The target is a Sel1 repeat family protein from Spirochaetota.

Target sequence: MDKRVILFFLIPMFLFGGDLDDRKNSALKEADKYFQKKNWLKLLETAKNLSSWGEKEALKKVLDQAILLVMAKESEAGAYQLSTLYFKNGDLKNSLYWEKTAERIALKKKKNWKKS

Starting binder: SEEEEGRESLKELFEIAKEKGMSKEEFFKYLEKVIEFVDEAGYQSEALKMIRKYFRKKGLSELGQQLAMIVDSMDDPESFKRAIERFIEEEEEE

Predicted complex (target, then binder):
């Protein structure tokens, strides 16, 4: 009875603490790799994972990398995705900024896409 | 090369979709739906809004945002359609 109670408390605490730190550090290393390869889809997927894990400091670093790629490509959809991530994380000022940025990009590129 | 980048992005997105339990047949049906929006839209921003709206209603808003990013990365709708067609051909050969 005592051994089962001790095991129950020790196993969850040990796995939880260790897995969370390893998971975060692995994600940051992968984000650097995706950033260097200019792989914005994987970089933003990594940001979404960090957001869902509550890793706010790591998320900020990855979002700063994603911003550089989104602006280099002038991606309307990328800017909108940044806005969504900032909104889900309670940063309403940046969420609004990136929504307006997506609108500015859309207006700039409107004549570059024609249905003919 | 934008067409090749689009195909590579579709392969990566398909891997993510498979990890979340989506079948190849279901993923291909969603790609065909995106082509319909691209054909229907008068300009890029309209297509992106159609994509996001449709997938949000399906409970697949993340997939919709990623597909919109791929469409957004293409200079014109024909390049995107060719990227999808080539991706589908390659996946069915393997």
């Amino acid at each position: 009875m005592d051994k089962r109670v001790i095991l129950f408390f020790l196993i969850p605490m040990f796995l939880f603490g260790g897995d969370l730190d390893d998971r975060k550090n692995s994600a940051l290393k992968e984000a650097d790799k995706y950033f260097q390869k200019k792989n914005w889809l994987k970089l933003l997927e990594t940001a979404k994972n960090l957001s869902s894990w509550g890793e706010k400091e790591a998320l900020k670093k990855v979002l700063d990398q994603a911003i550089l790629l989104v602006m280099a490509k002038e991606s309307e959809a990328g800017a909108y995705q940044l806005s969504t991530l900032y909104f889900k994380n309670g940063d309403l000022k940046n969420s609004l900024y990136w929504e307006k940025t997506a609108e500015r990009i859309a207006l700039k590129k409107k004549k570059n896409w024609k249905k003919s | 090369s934008e067409e090749e980048e689009g195909r590579e992005s579709l392969k990566e997105l398909f891997e993510i979709a498979k990890e979340k339990g989506m079948s190849k047949e279901e993923f291909f049906k969603y790609l065909e739906k995106v082509i319909e929006f691209v054909d229907e839209a008068g300009y890029q921003s309209e297509a992106l809004k159609m994509i996001r709206k449709y997938f949000r209603k399906k409970g697949l808003s993340e997939l919709g945002q990623q597909l919109a990013m791929i469409v957004d990365s293409m200079d014109d709708p024909e390049s995107f359609k060719r990227a999808i067609e080539r991706f589908i051909e390659e996946e069915e050969e393997e």

All structures and outcomes here are computed predictions, untested by experiment.

## Position 35

Problem: How is the predicted favourability of binding affected by swapping I to L at position 35, in the binder's second helix?

Solution: It is essentially unaffected. Neither side chain makes steady contact with the target, and the two are similarly hydrophobic. A backbone hydrogen bond from binder D39 to target K115 disappears at little apparent cost. The starting design remains the parent, the best so far, on which the next candidate is built.

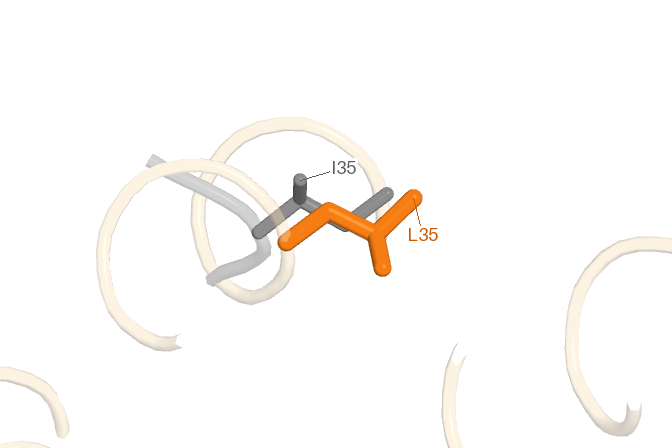
I to L at position 35, with no target residue near enough to draw; in the close-ups, old side chains are gray, new ones orange and target residues blue. Each close-up shows one of several predicted models, with close polar atoms joined by dashes; the text goes by what most predictions agree on, which may be fewer bonds.

## Positions 9 and 12

Problem: Will S to I at position 9 and E to D at position 12, both in the first helix, let the binder engage the target more strongly?

Solution: No, about as strongly, by prediction. I9 packs against target L41, which S9 only grazes. D12 keeps the hydrogen bond to target N39 and adds a salt bridge to target K42. The added contacts bring no clear benefit, and the parent stays.

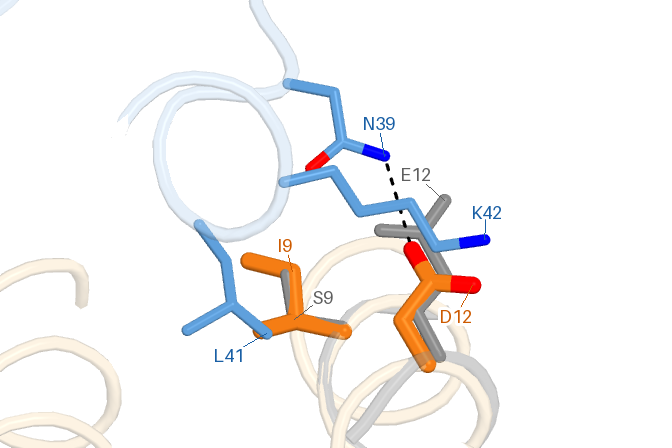
S to I at position 9 and E to D at position 12, beside target N39, L41 and K42.

## Positions 9 and 74

Problem: Could S to D at position 9, with M to H at loop position 74, weaken the interaction?

Solution: Unlikely; they are predicted to strengthen it. D9 hydrogen-bonds to target W40 and rests against L41, while binder I16 and E19 gain contacts with target K42. Position 74 has no steady contact either way, so D9 is the likelier cause, though the swaps are not tested apart. Both carry forward in the new parent.

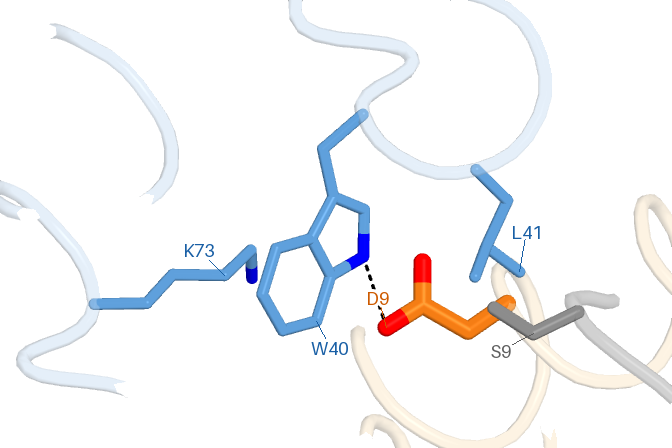
S to D at position 9, with target W40, L41 and K73.

## Positions 44 and 73

Problem: What happens to the predicted favourability of binding with Q to P at position 44, in the third helix, and S to T at position 73, in the fourth?

Solution: It goes down. P44 still touches target W113 and adds K109, and T73 meets target W40 as S73 does. However, binder D9 loses its hydrogen bond to W40. Rigid proline or branched threonine may shift the helices, but the contacts single out neither. The parent stays.

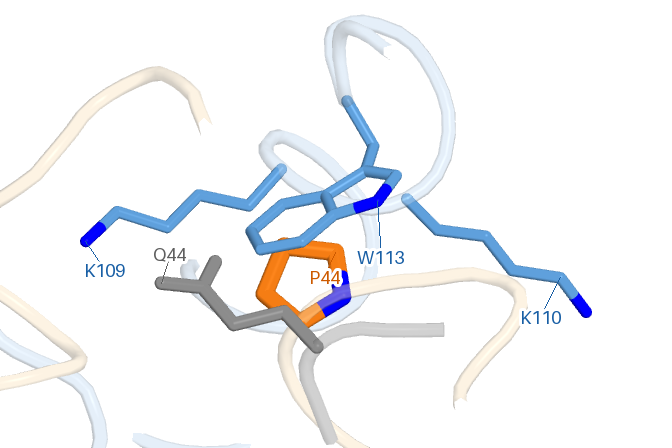
Q to P at position 44, with target K109, K110 and W113.

## Position 69

Problem: Will M to F at position 69, in the fourth helix, let the binder hold the target more strongly?

Solution: No, less strongly in the model. M69 nestles among target W40, L41, L44, A77 and Q81, whereas F69 reaches only W40 and G78. A flexible chain probably follows this pocket better than a rigid ring. The swap is dropped.

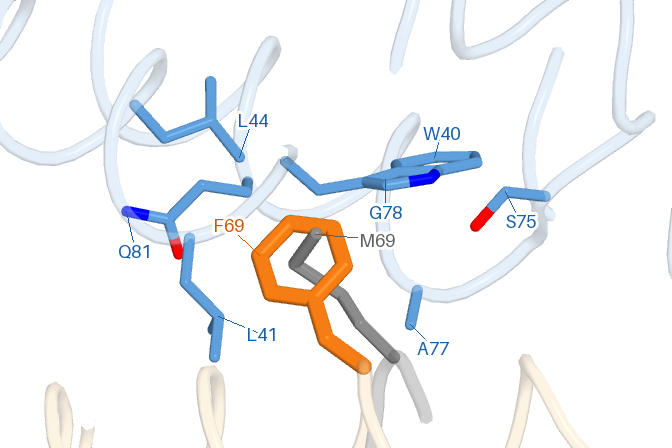
M to F at position 69, among target W40, L41, L44, A77, G78 and Q81.

## Positions 9 and 48

Problem: Could D to V at position 9, with L to F at position 48 in the third helix, weaken the interaction?

Solution: Yes, the prediction is weaker binding. V9 still leans on target L41, but its hydrocarbon side chain cannot hydrogen-bond to W40. F48 lies against target E76, as L48 does. The lost polar contact is a plausible cause, and the parent stays.

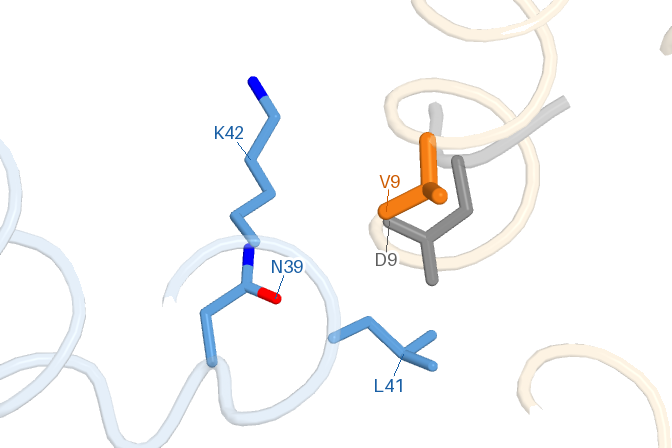
D to V at position 9 near target N39, L41 and K42, with the old binder overlaid on the new pose.

## Position 12

Problem: How does the computed favourability of binding respond to E to F at position 12?

Solution: It goes up. F12 gives up the hydrogen bond to target N39 and lies against target K42 and E45, whose hydrocarbon stems can support an aromatic ring. Binder D9 switches its hydrogen bond from W40 to N39, and binder E62 and Q65 gain polar contacts with target K88 and T84. This candidate becomes the parent.

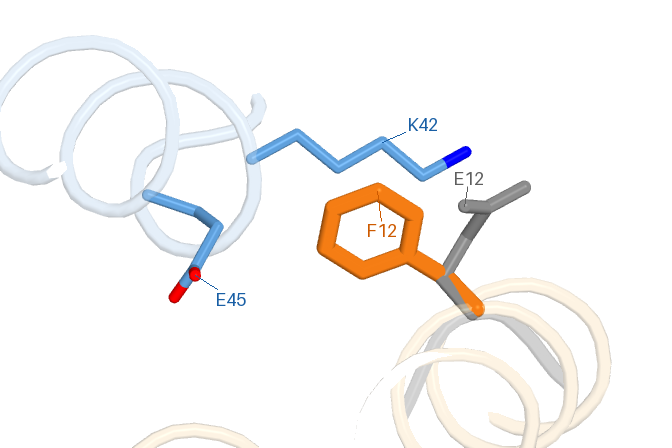
E to F at position 12 beside target K42 and E45, with the old binder overlaid on the new pose.

## Positions 9 and 47

Problem: Will D to S at position 9, with A to R at position 47 in the third helix, let the binder engage more strongly?

Solution: No, the modelled binding is weaker. S9 loses the hydrogen bond to target N39 and hardly reaches L41. A47 sits against target W113, but the long, charged R47 finds no steady partner, and binder V38 loses W113 too. Either swap could be responsible, and neither is kept.

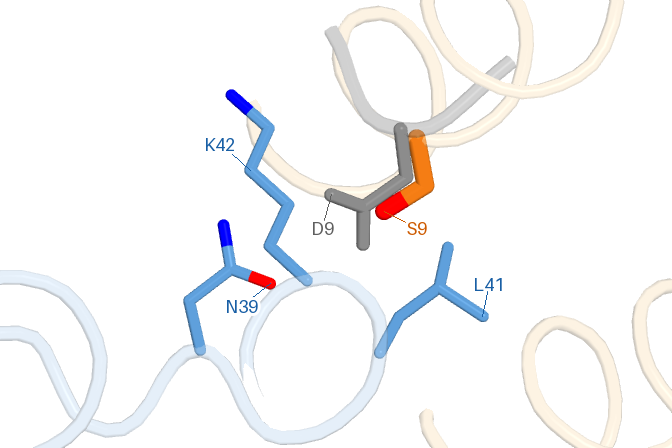
D to S at position 9, with target N39, L41 and K42.

## Position 77

Problem: Could P to D at position 77, in the fifth helix, weaken the interaction?

Solution: Unlikely; it is expected to stay similar. D77 keeps the contact with target W113 and forms a salt bridge to K114, while binder D76 pairs with target K115. Exposed salt bridges often add little because water competes for the charges, and binder A47 also loses W113. The parent stays.

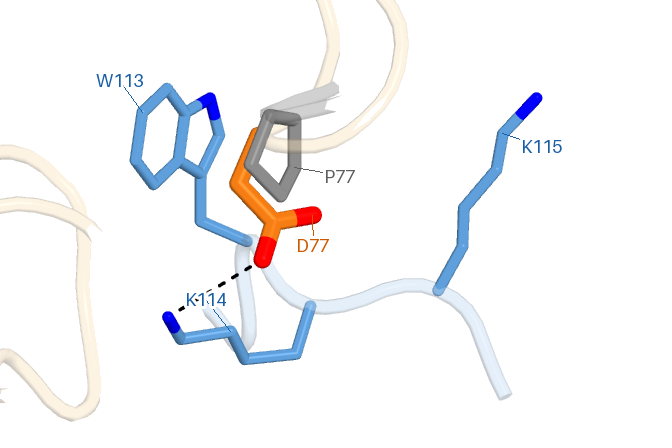
P to D at position 77, with target W113, K114 and K115.

## Position 48

Problem: How is the predicted favourability of binding affected by L to F at position 48 alone?

Solution: It barely changes. F48 keeps target E76 and also touches A77, so either hydrophobic side chain seems to fit. This points to V9 as the trouble in the earlier pairing, although the parent has changed since. L48 is retained.

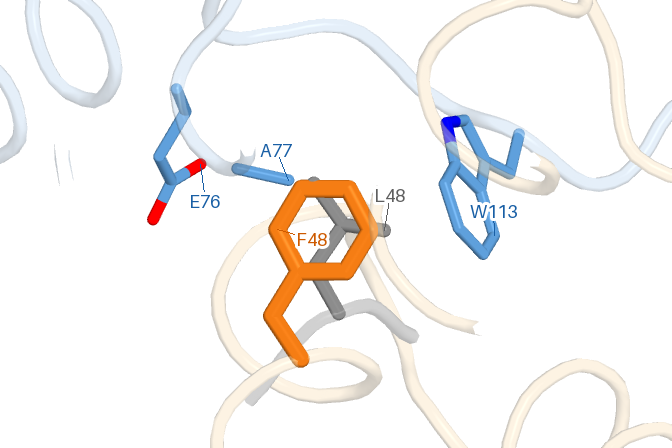
L to F at position 48, with target E76, A77 and W113.

## Positions 12 and 76

Problem: Will F to M at position 12, with D to N at loop position 76, make the binder engage more strongly?

Solution: No, far less strongly, by prediction. M12 holds target K42 but lets go of E45, as does binder I16. Binder E62 loses its salt bridge to target K88 and lies near the like-charged E45. N76 loses only a faint touch on target W113, so the missing ring is the likelier cause. The parent stays.

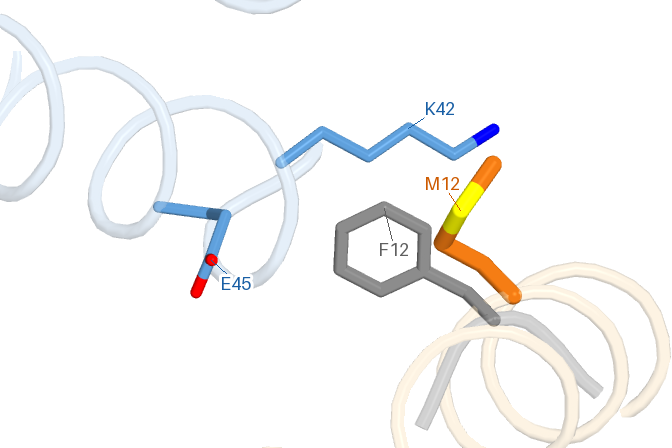
F to M at position 12, with target K42 and E45.

## Positions 45 and 69

Problem: Could S to G at position 45, in the third helix, and M to F at position 69 weaken the interaction?

Solution: Yes, the computed binding is much weaker. Glycine has no hydroxyl to keep the hydrogen bond from S45 to target E76, and it tends to loosen helices. F69 again loses target L41 and Q81. The two losses may compound, and both swaps are dropped.

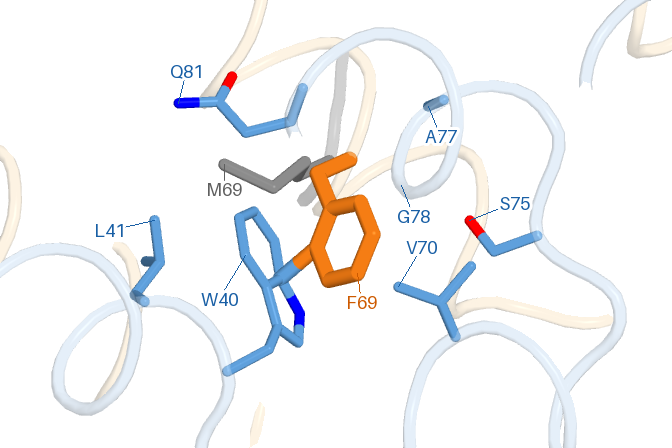
M to F at position 69, with target W40, L41, A77, G78 and Q81.

## Positions 69 and 71

Problem: How do M to N at position 69 and V to M at position 71, both in the fourth helix, affect the predicted favourability of binding?

Solution: It goes down. N69 keeps target W40 and hydrogen-bonds to Q81, but abandons L41 and A77. M71 touches target W113 as V71 does. A short polar side chain probably leaves the largely hydrophobic pocket underfilled. The parent stays.

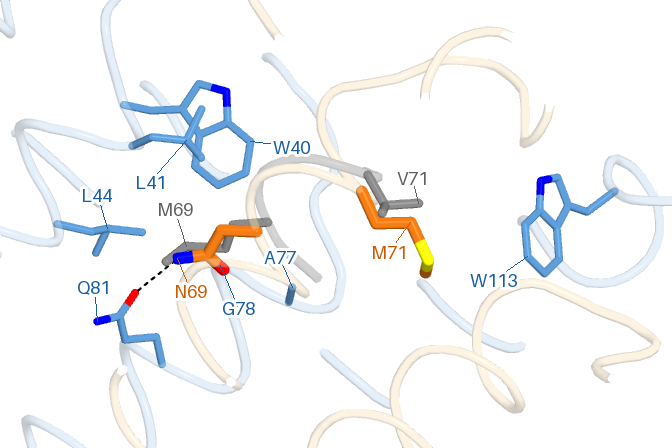
M to N at position 69 and V to M at position 71, with target W40, L41, A77, Q81 and W113.

## Positions 70 and 72

Problem: Will I to L at position 70 and D to R at position 72, both in the fourth helix, let the binder engage more strongly?

Solution: No, it is predicted to bind far less strongly, and the model cannot place it reliably. In the parent, I70 rests on target L41, while D72 hydrogen-bonds to target S75 and the backbone of E76 and A77. A small carboxylate suits such backbone amides, and a long, positive arginine probably cannot stand in for it. L70 may also contribute, and neither swap is kept.

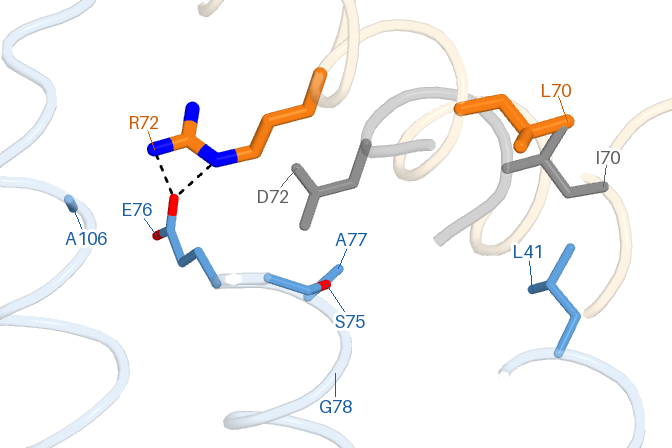
I to L at position 70 and D to R at position 72, with target L41, S75, E76 and A77.

## Positions 9 and 12 revisited

Problem: Could D to A at position 9 and F to M at position 12 weaken the interaction?

Solution: Yes, the predicted loss is large. A9 has no side-chain hydrogen bond to offer target N39 and only brushes L41, while M12 again misses target E45. Both candidates with M12 fare poorly, which suggests the ring matters, though M12 is never tried alone. The parent stays.

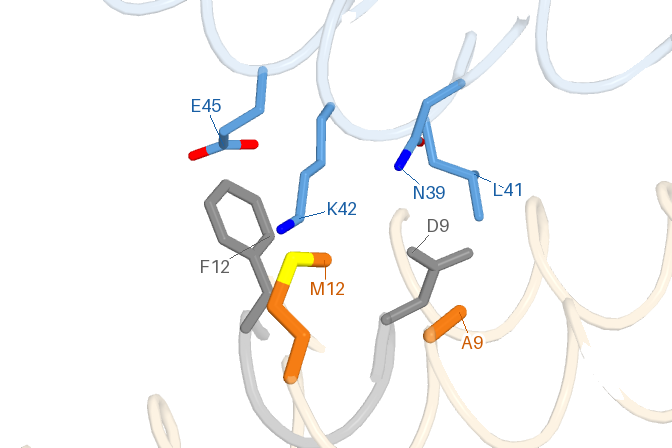
D to A at position 9 and F to M at position 12, with target N39, L41, K42 and E45.

## Positions 44 and 68

Problem: How is the modelled favourability of binding affected by Q to L at position 44 and A to E at position 68, in the fourth helix?

Solution: It goes up. L44 keeps the contact with target W113, offering its ring a more hydrophobic partner, while E68 only skims target A77 and Y80. Binder G42 gains a backbone hydrogen bond with W113, binder K49 a salt bridge to target E103, and binder R56 a hydrogen bond to Y80. Some contacts go, including binder A47 on W113. The credit cannot be divided, and both swaps are kept.

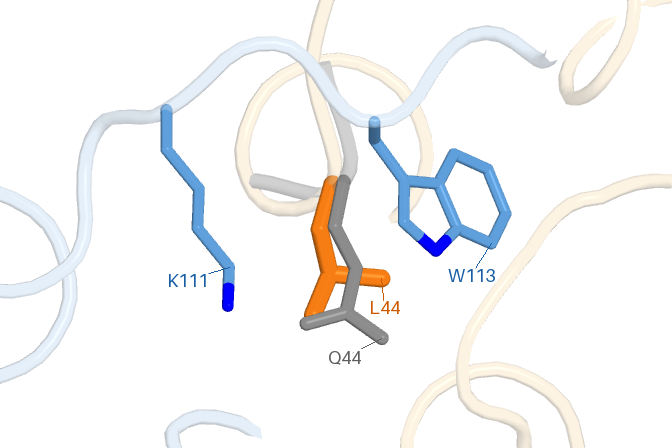
Q to L at position 44, with target K111 and W113.

## What the target wants

The last candidate is the best overall, with a confidently modelled interface and far better predicted binding than the start. It carries D9, F12, L44, E68 and H74.

Final binder: SEEEEGREDLKFLFEIAKEKGMSKEEFFKYLEKVIEFVDEAGYLSEALKMIRKYFRKKGLSELGQQLEMIVDSHDDPESFKRAIERFIEEEEEE

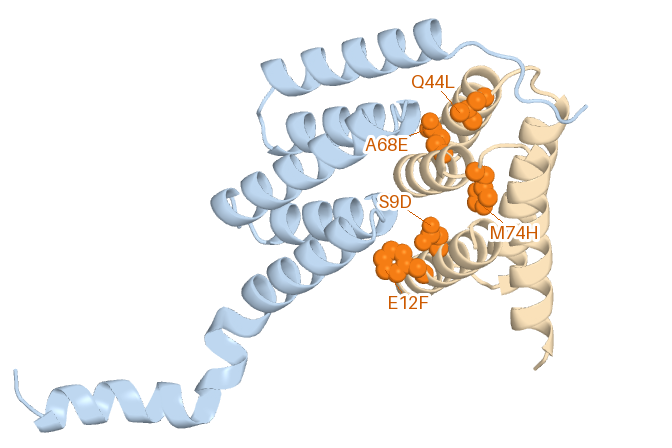
The final complex, with the target pale blue, the binder pale orange and the side chains that differ from the start as orange spheres.

Along the binder's first helix, the predictions favor aspartate at 9, hydrogen-bonding to target N39 beside L41, and an aromatic ring at 12 across target K42 and E45. In the fourth helix, they favor flexible, hydrophobic M69 in the pocket of target W40, L41, L44, A77 and Q81, and small, acidic D72 against target S75 to A77. Binder S45 supplies a hydroxyl to target E76, and binder V38, L44, V71 and P77 give target W113 nonpolar surroundings. Position 48 accepts L or F, and 35 accepts I or L.

The predictions disfavor F at 69. With less certainty, since these swaps come in pairs, they also disfavor losing the aspartate at 9 or 72, M at 12, P at 44, G at 45, R at 47 and N at 69. Extra salt bridges to exposed target lysines do not by themselves promise stronger predicted binding.